Student: A phenylalanine sits on a helix of my target, a cyanobacterial RelE/ParE family toxin from a type II toxin-antitoxin system. How does my nanobody meet it?

The target is: MEKNVEAGELFVEGFNKKCQQLARFPYLGRSYSQFSQNLRGIPLMGYIIFYQVIEDGIEIVRVISGYRNLSDIFQEK

The starting nanobody is: QVQLQESGGGLVQPGGSLRLSCAASGTILSNHVLGWYRQAPGKERELVASIVFRGFTFYAESVEGRFTISRDNVKNTLYLQMNSLKPEDTAMYYCRDFTTNSWGQGTQVTVSS

The predicted pose of the binder on its target:
Amino acid sequence: MEKNVEAGELFVEGFNKKCQQLARFPYLGRSYSQFSQNLRGIPLMGYIIFYQVIEDGIEIVRVISGYRNLSDIFQEK
Amino acid sequence: QVQLQESGGGLVQPGGSLRLSCAASGTILSNHVLGWYRQAPGKERELVASIVFRGFTFYAESVEGRFTISRDNVKNTLYLQMNSLKPEDTAMYYCRDFTTNSWGQGTQVTVSS
């Protein structure tokens, strides 16, 4: 997957920063409730981080490439 | 205070296997962004494996197919299974918890005949 270690590390650092940002601002991502109730998402480097807002923060649900067909993914088990 | 302690390093012949462990105290690793780095003498520290989310992992090209990162939430421990080891895998290996910005002190892996 990652042939460039620096690119892979940038994604990991970015993911960490996004999670910290969402803990402070849970509704920052856009709504994706058409796929699942209370589902939200925020982009990172060609991926979408899908999460739900919970009592004391957020819970990551899935991390999916933005080029994939989201309807097919969320309709699967 | 967060503490990470690596273990499982040692001397192994080429083609052998080792499993590194990183035990955490002062934090719970569940849902944290985690990774393993290594640093050989005279080289920069490099990320070799990471978990950013359940089922979403990254590996450096040089170790893909040979190394597997995993986490045991019951034991609060991060693992690195290293198979088909090569002399170029010789390095000090460090675990890192990105969420708490914490590092272990390292465990030495030496692959030599």

Tutor: That is target F15, numbering sequentially along each chain. Binder V33 and V52 touch it, while binder F53 lies against target strand residues I60 to V63. All structures and binding effects here are computed, and none has been tested experimentally.

Student: Taking the starting design as the reference, which way does F56->L shift affinity?

Tutor: Downward, by prediction. In CDR2, F56 touches target F11 and V63. Leucine keeps only V63, probably lacking the ring's reach.

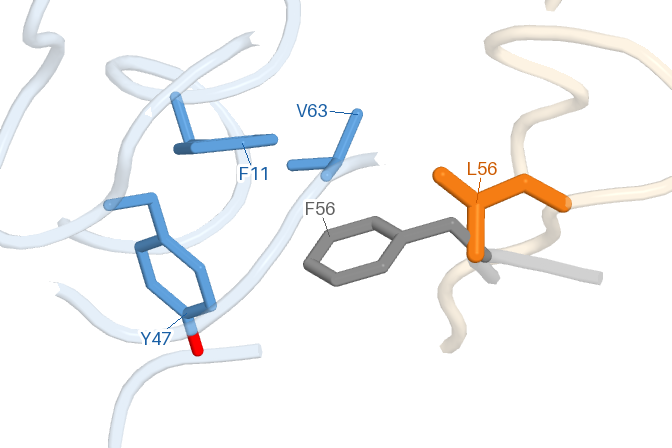
F56->L near target F11, Y47 and V63, with the old side chain gray, the new orange and target residues blue. Here and below, any dashes link polar atoms that lie close in one sampled model; the text goes by what most predictions agree on, which may be fewer bonds.

Student: Does F98->R compromise recognition?

Tutor: Yes, severely, in the model. This CDR3 phenylalanine covers target V12, E13 and N16, and its backbone hydrogen-bonds to N16. Arginine leaves no reliable docking, suggesting that a charge near E13 cannot replace the ring's packing.

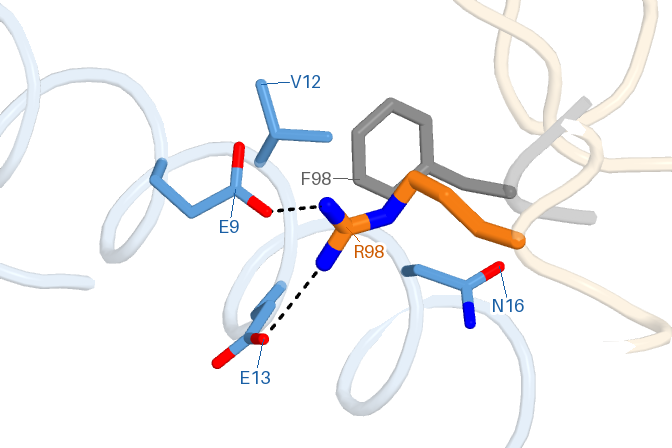
F98->R beside target E9, V12, E13 and N16.

Student: Would ordering F53->Y + R96->Q + F98->P give me a better binder?

Tutor: No, a much worse one is predicted, with no dependable pose. The strand-facing ring gains a hydroxyl, R96 loses the charge that pairs with target E13, and the ring at 98 disappears. Any could be responsible.

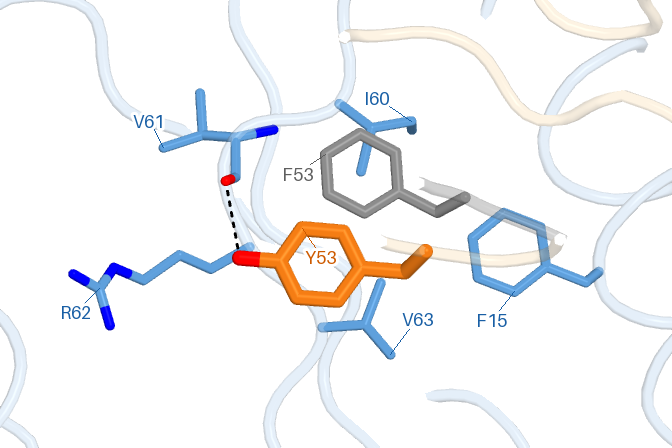
F53->Y against target F15 and I60 to V63.

Student: After G55->N, does the nanobody bind more or less avidly?

Tutor: Apparently neither; predicted binding is about the same. This CDR2 position makes no lasting target contact with either residue, and the reference stays.

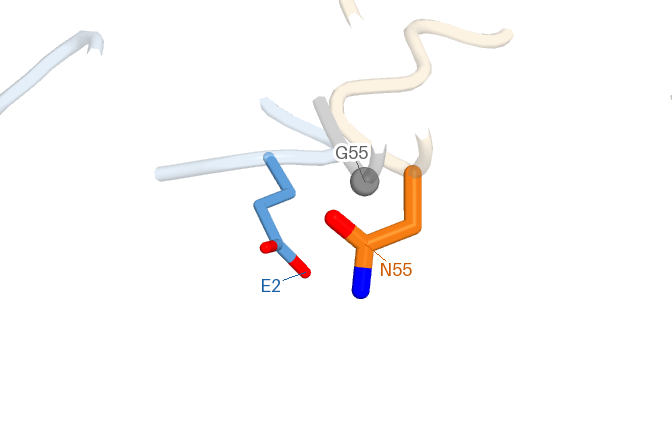
G55->N with target E2.

Student: Does binding survive Y59->W + R96->G + F98->T intact?

Tutor: No, it is expected to weaken sharply, and the placement becomes uncertain. Y59 has no steady contact, so losing the E13 salt bridge and the F98 ring is the likelier cause, though this step cannot separate the substitutions.

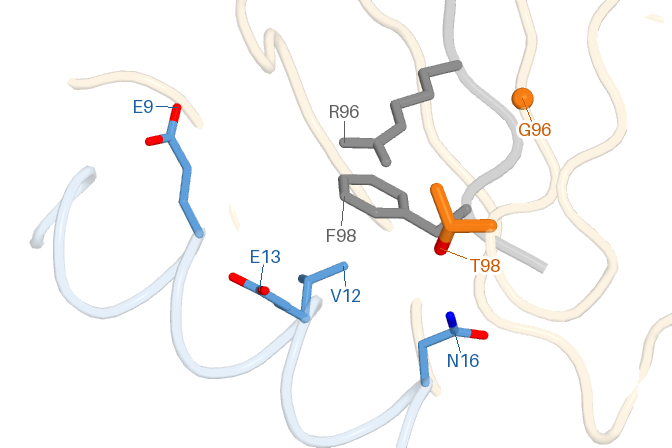
R96->G and F98->T near target E9, V12, E13 and N16.

Student: In which direction does S50->G move affinity?

Tutor: Affinity likely drops. Binder S50 only grazes target V12, yet glycine leaves the pose unsettled. So light a contact hardly explains this; glycine may loosen the start of CDR2.

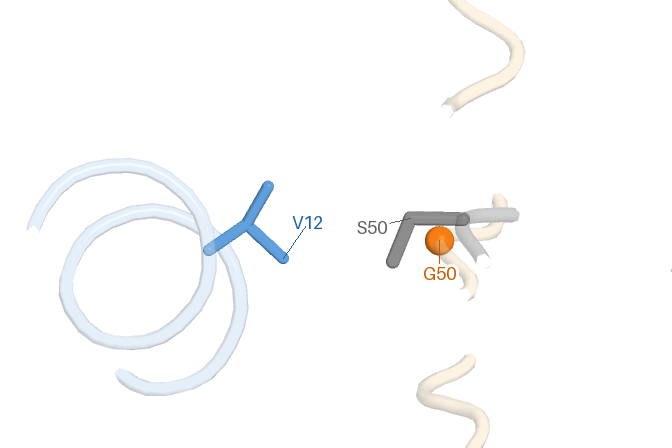
S50->G beside target V12.

Student: Is recognition compromised by V52->L?

Tutor: No, predicted recognition improves. Valine touches target V12 and F15; the longer leucine keeps both and reaches F11, plausibly filling this hydrophobic patch better. Neighboring binder F53 gains F15 and gives up V61. This becomes the reference.

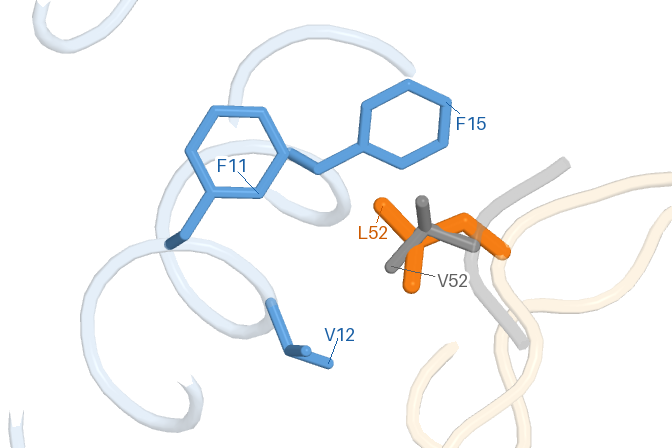
V52->L among target F11, V12 and F15.

Student: Would L34->V + G55->N + Y59->V be a better binder to order?

Tutor: Yes, the model favors it, and all three join L52 in the reference. None contacts the target steadily before or after, but binder F53 regains V61, and binder F58 trades target F11 for G8. The effect seems indirect, and no single substitution can take credit, although G55->N alone was neutral earlier.

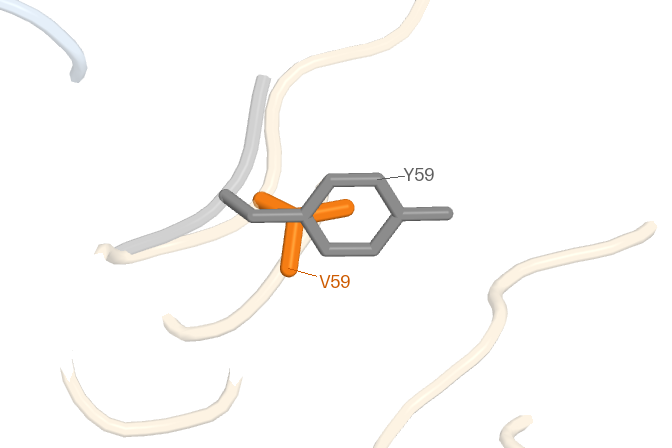
Y59->V, with no target residue close enough to be drawn.

Student: On this reference, is binding more or less avid after F98->R?

Tutor: Far less avid, the prediction says. F98 still covers target V12, E13 and N16, and arginine again yields no trustworthy complex. The changes elsewhere do not compensate.

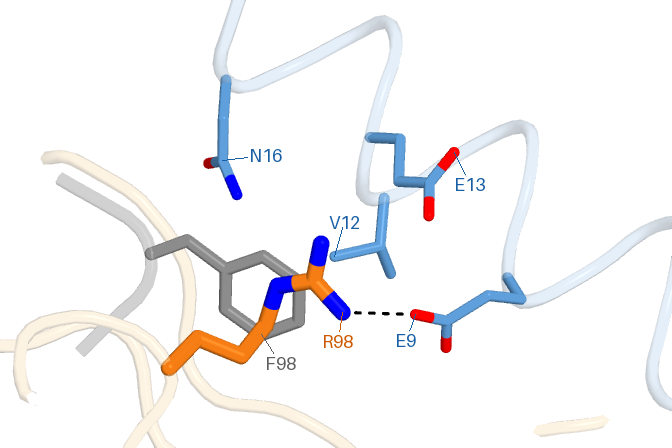
F98->R with target E9, V12, E13 and N16.

Student: Does binding stay intact with F53->G + F58->L + N101->S?

Tutor: No, modelled binding weakens greatly. Glycine abandons the target strand and merely brushes F15. L58 touches F11 instead of G8, and position 101 stays uninvolved. The reference's backbone hydrogen bond from binder T99 to target Q20 also goes. The missing F53 ring is the main suspect.

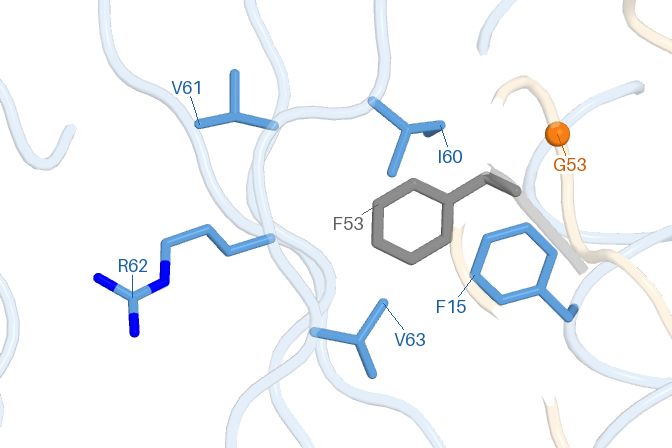
F53->G facing target F15 and I60 to V63.

Student: Where does S50->R + R96->T + F98->L send affinity?

Tutor: Steeply downward, by prediction, with no credible docking. A long, charged side chain replaces the serine now resting on target V12, while the E13 salt bridge and F98 ring are removed. Crowding and lost contacts could both contribute.

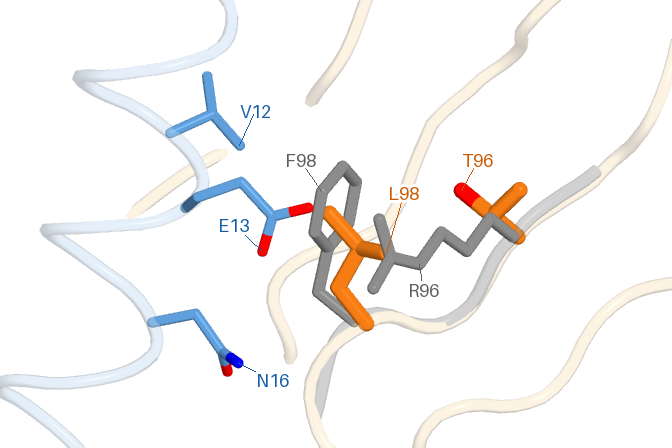
R96->T and F98->L laid onto the earlier pose, near target V12, E13 and N16.

Student: Does V33->I compromise recognition?

Tutor: Yes, computed recognition suffers. In CDR1, isoleucine keeps valine's contacts with target F15 and N16 and adds C19, while binder F56 regains F11. However, framework Y37 loses its hydrogen bond and packing with target E9. The extra bulk may nudge the binder out of position.

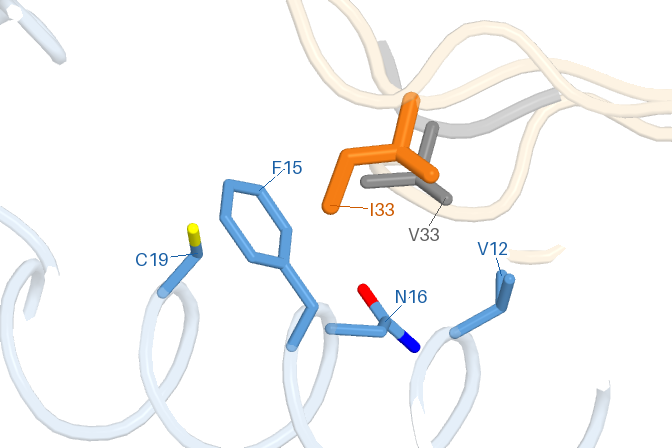
V33->I beside target V12, F15, N16 and C19.

Student: Would I get a better binder by ordering F53->L + R54->S + F98->I?

Tutor: No, expect a far worse one. L53 loses target V61 and V63, and S54 loses arginine's faint touch on the strand. I98 retains N16, including the backbone bond, but loses V12 and E13. Binder Y37 also leaves E9, though F56 picks up F11. Packing thins in both loops, so blame may be shared.

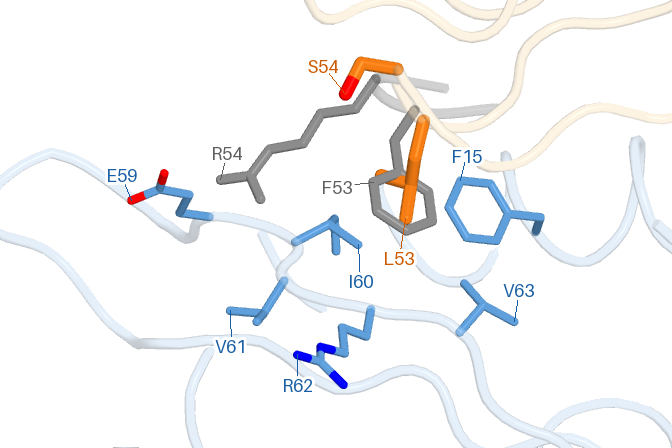
F53->L and R54->S near target F15 and E59 to V63.

Student: Does L52->Y make binding more or less avid?

Tutor: Much less avid, it seems from the model, which finds no convincing pose. Leucine nestles against target F11, V12 and F15, where tyrosine is probably too bulky.

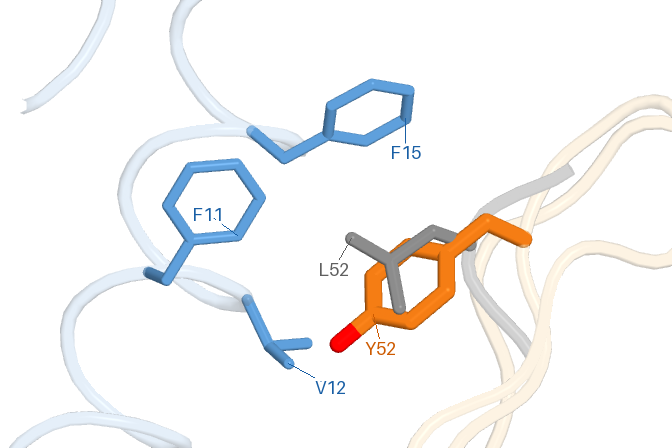
L52->Y laid onto the earlier pose, among target F11, V12 and F15.

Student: Does binding survive F53->L by itself?

Tutor: No, predicted binding falls substantially. Leucine still touches target F15, I60, R62 and V63, but loses V61, and binder T99's bond to Q20 disappears. Hydrophobicity alone seems insufficient; a broad, flat ring probably covers the strand better.

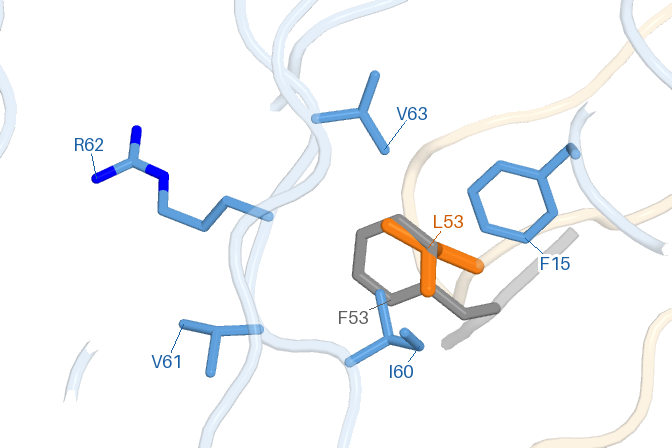
F53->L against target F15 and I60 to V63.

Student: Which way should L52->E shift affinity?

Tutor: Far downward, as computed, and the docking becomes unreliable. Glutamate would put a charge against target F11, V12 and F15, whose side chains cannot repay its loss of water.

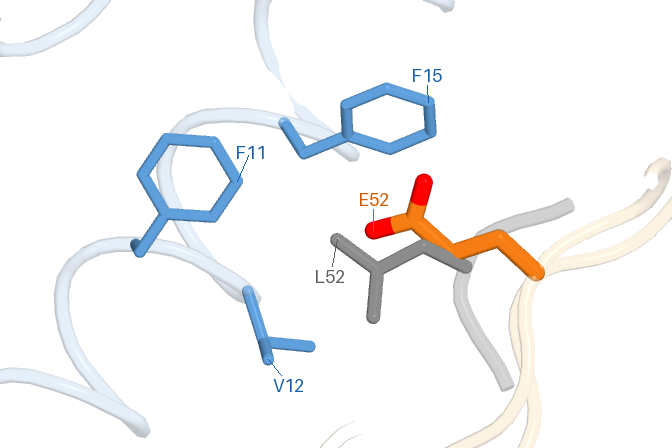
L52->E laid onto the earlier pose, with target F11, V12 and F15.

Student: Does recognition suffer with L52->S?

Tutor: Yes, heavily, by prediction, with no settled complex. Small, polar serine presumably leaves the same hydrophobic patch unfilled, so avoiding charge and bulk is not enough.

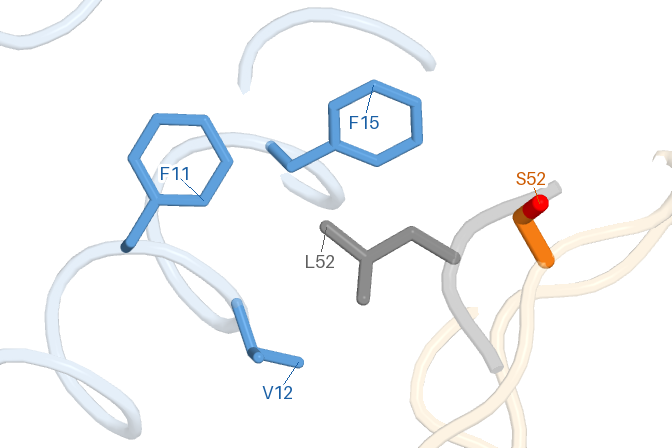
L52->S laid onto the earlier pose, facing target F11, V12 and F15.

Student: Would ordering V33->F + F58->L + T99->I improve on my reference?

Tutor: No, it is modelled as much worse, without a clear placement. Valine's contacts with target F15 and N16, F58's with G8 and T99's with Q20 are all in doubt. A ring at 33 may crowd the helix, since even isoleucine was unfavorable, but this step doesn't isolate it.

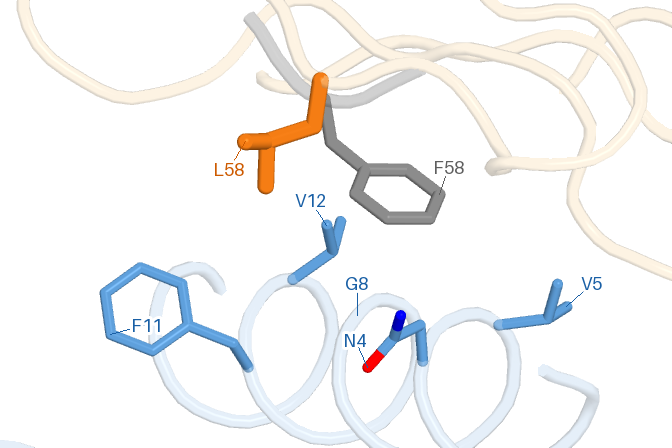
F58->L laid onto the earlier pose, near target V5, G8, F11 and V12.

Student: After L52->Q + F56->W + T99->D, is binding more or less avid?

Tutor: Far less, the model suggests, and the pose is undetermined. Glutamine brings polarity to the patch around target F15, tryptophan enlarges the ring touching V63, and aspartate adds charge near Q20. The first fits the other results at 52, but all three may matter.

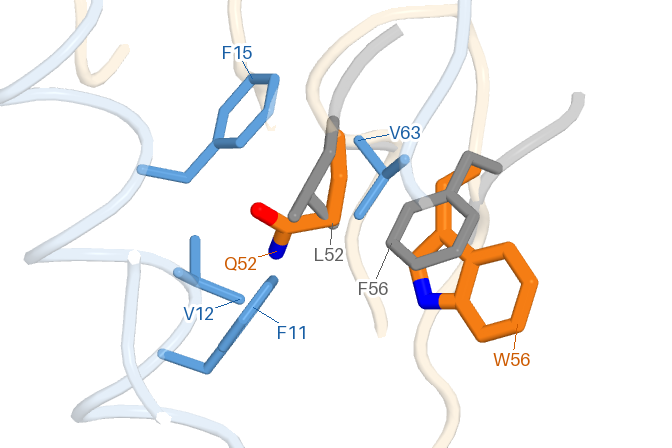
L52->Q and F56->W laid onto the earlier pose, with target F11, V12, F15 and V63.

Student: Which design comes out best overall?

Tutor: The reference carrying L34->V + V52->L + G55->N + Y59->V. It is predicted to bind far better than the start, with moderate confidence in its interface.

Its sequence is: QVQLQESGGGLVQPGGSLRLSCAASGTILSNHVVGWYRQAPGKERELVASILFRNFTFVAESVEGRFTISRDNVKNTLYLQMNSLKPEDTAMYYCRDFTTNSWGQGTQVTVSS

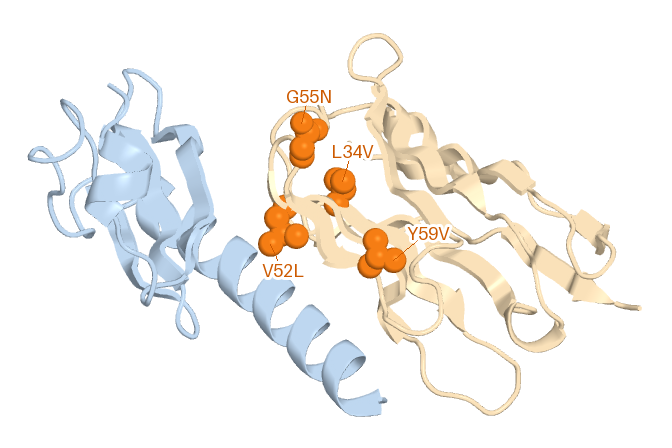
The final complex, with the target pale blue, the binder pale orange and side chains that differ from the start as orange spheres.

Student: What does this target want from a binder?

Tutor: The predictions favor fitted hydrophobic packing: leucine at binder 52 against target F11, V12 and F15, and phenylalanines at 53 across F15 and the strand, at 56 on V63, and at 98 over V12, E13 and N16. Valine at 33 and serine at 50 fare better than their tested replacements.

The favored design also keeps polar links from binder R96 to target E13, Y37 to E9, and the backbones of F98 and T99 to N16 and Q20, though no step isolates their worth. The predictions argue against polar, charged or oversized residues at 52, smaller side chains at 53 or 56, arginine at 98, glycine at 50 and extra bulk at 33.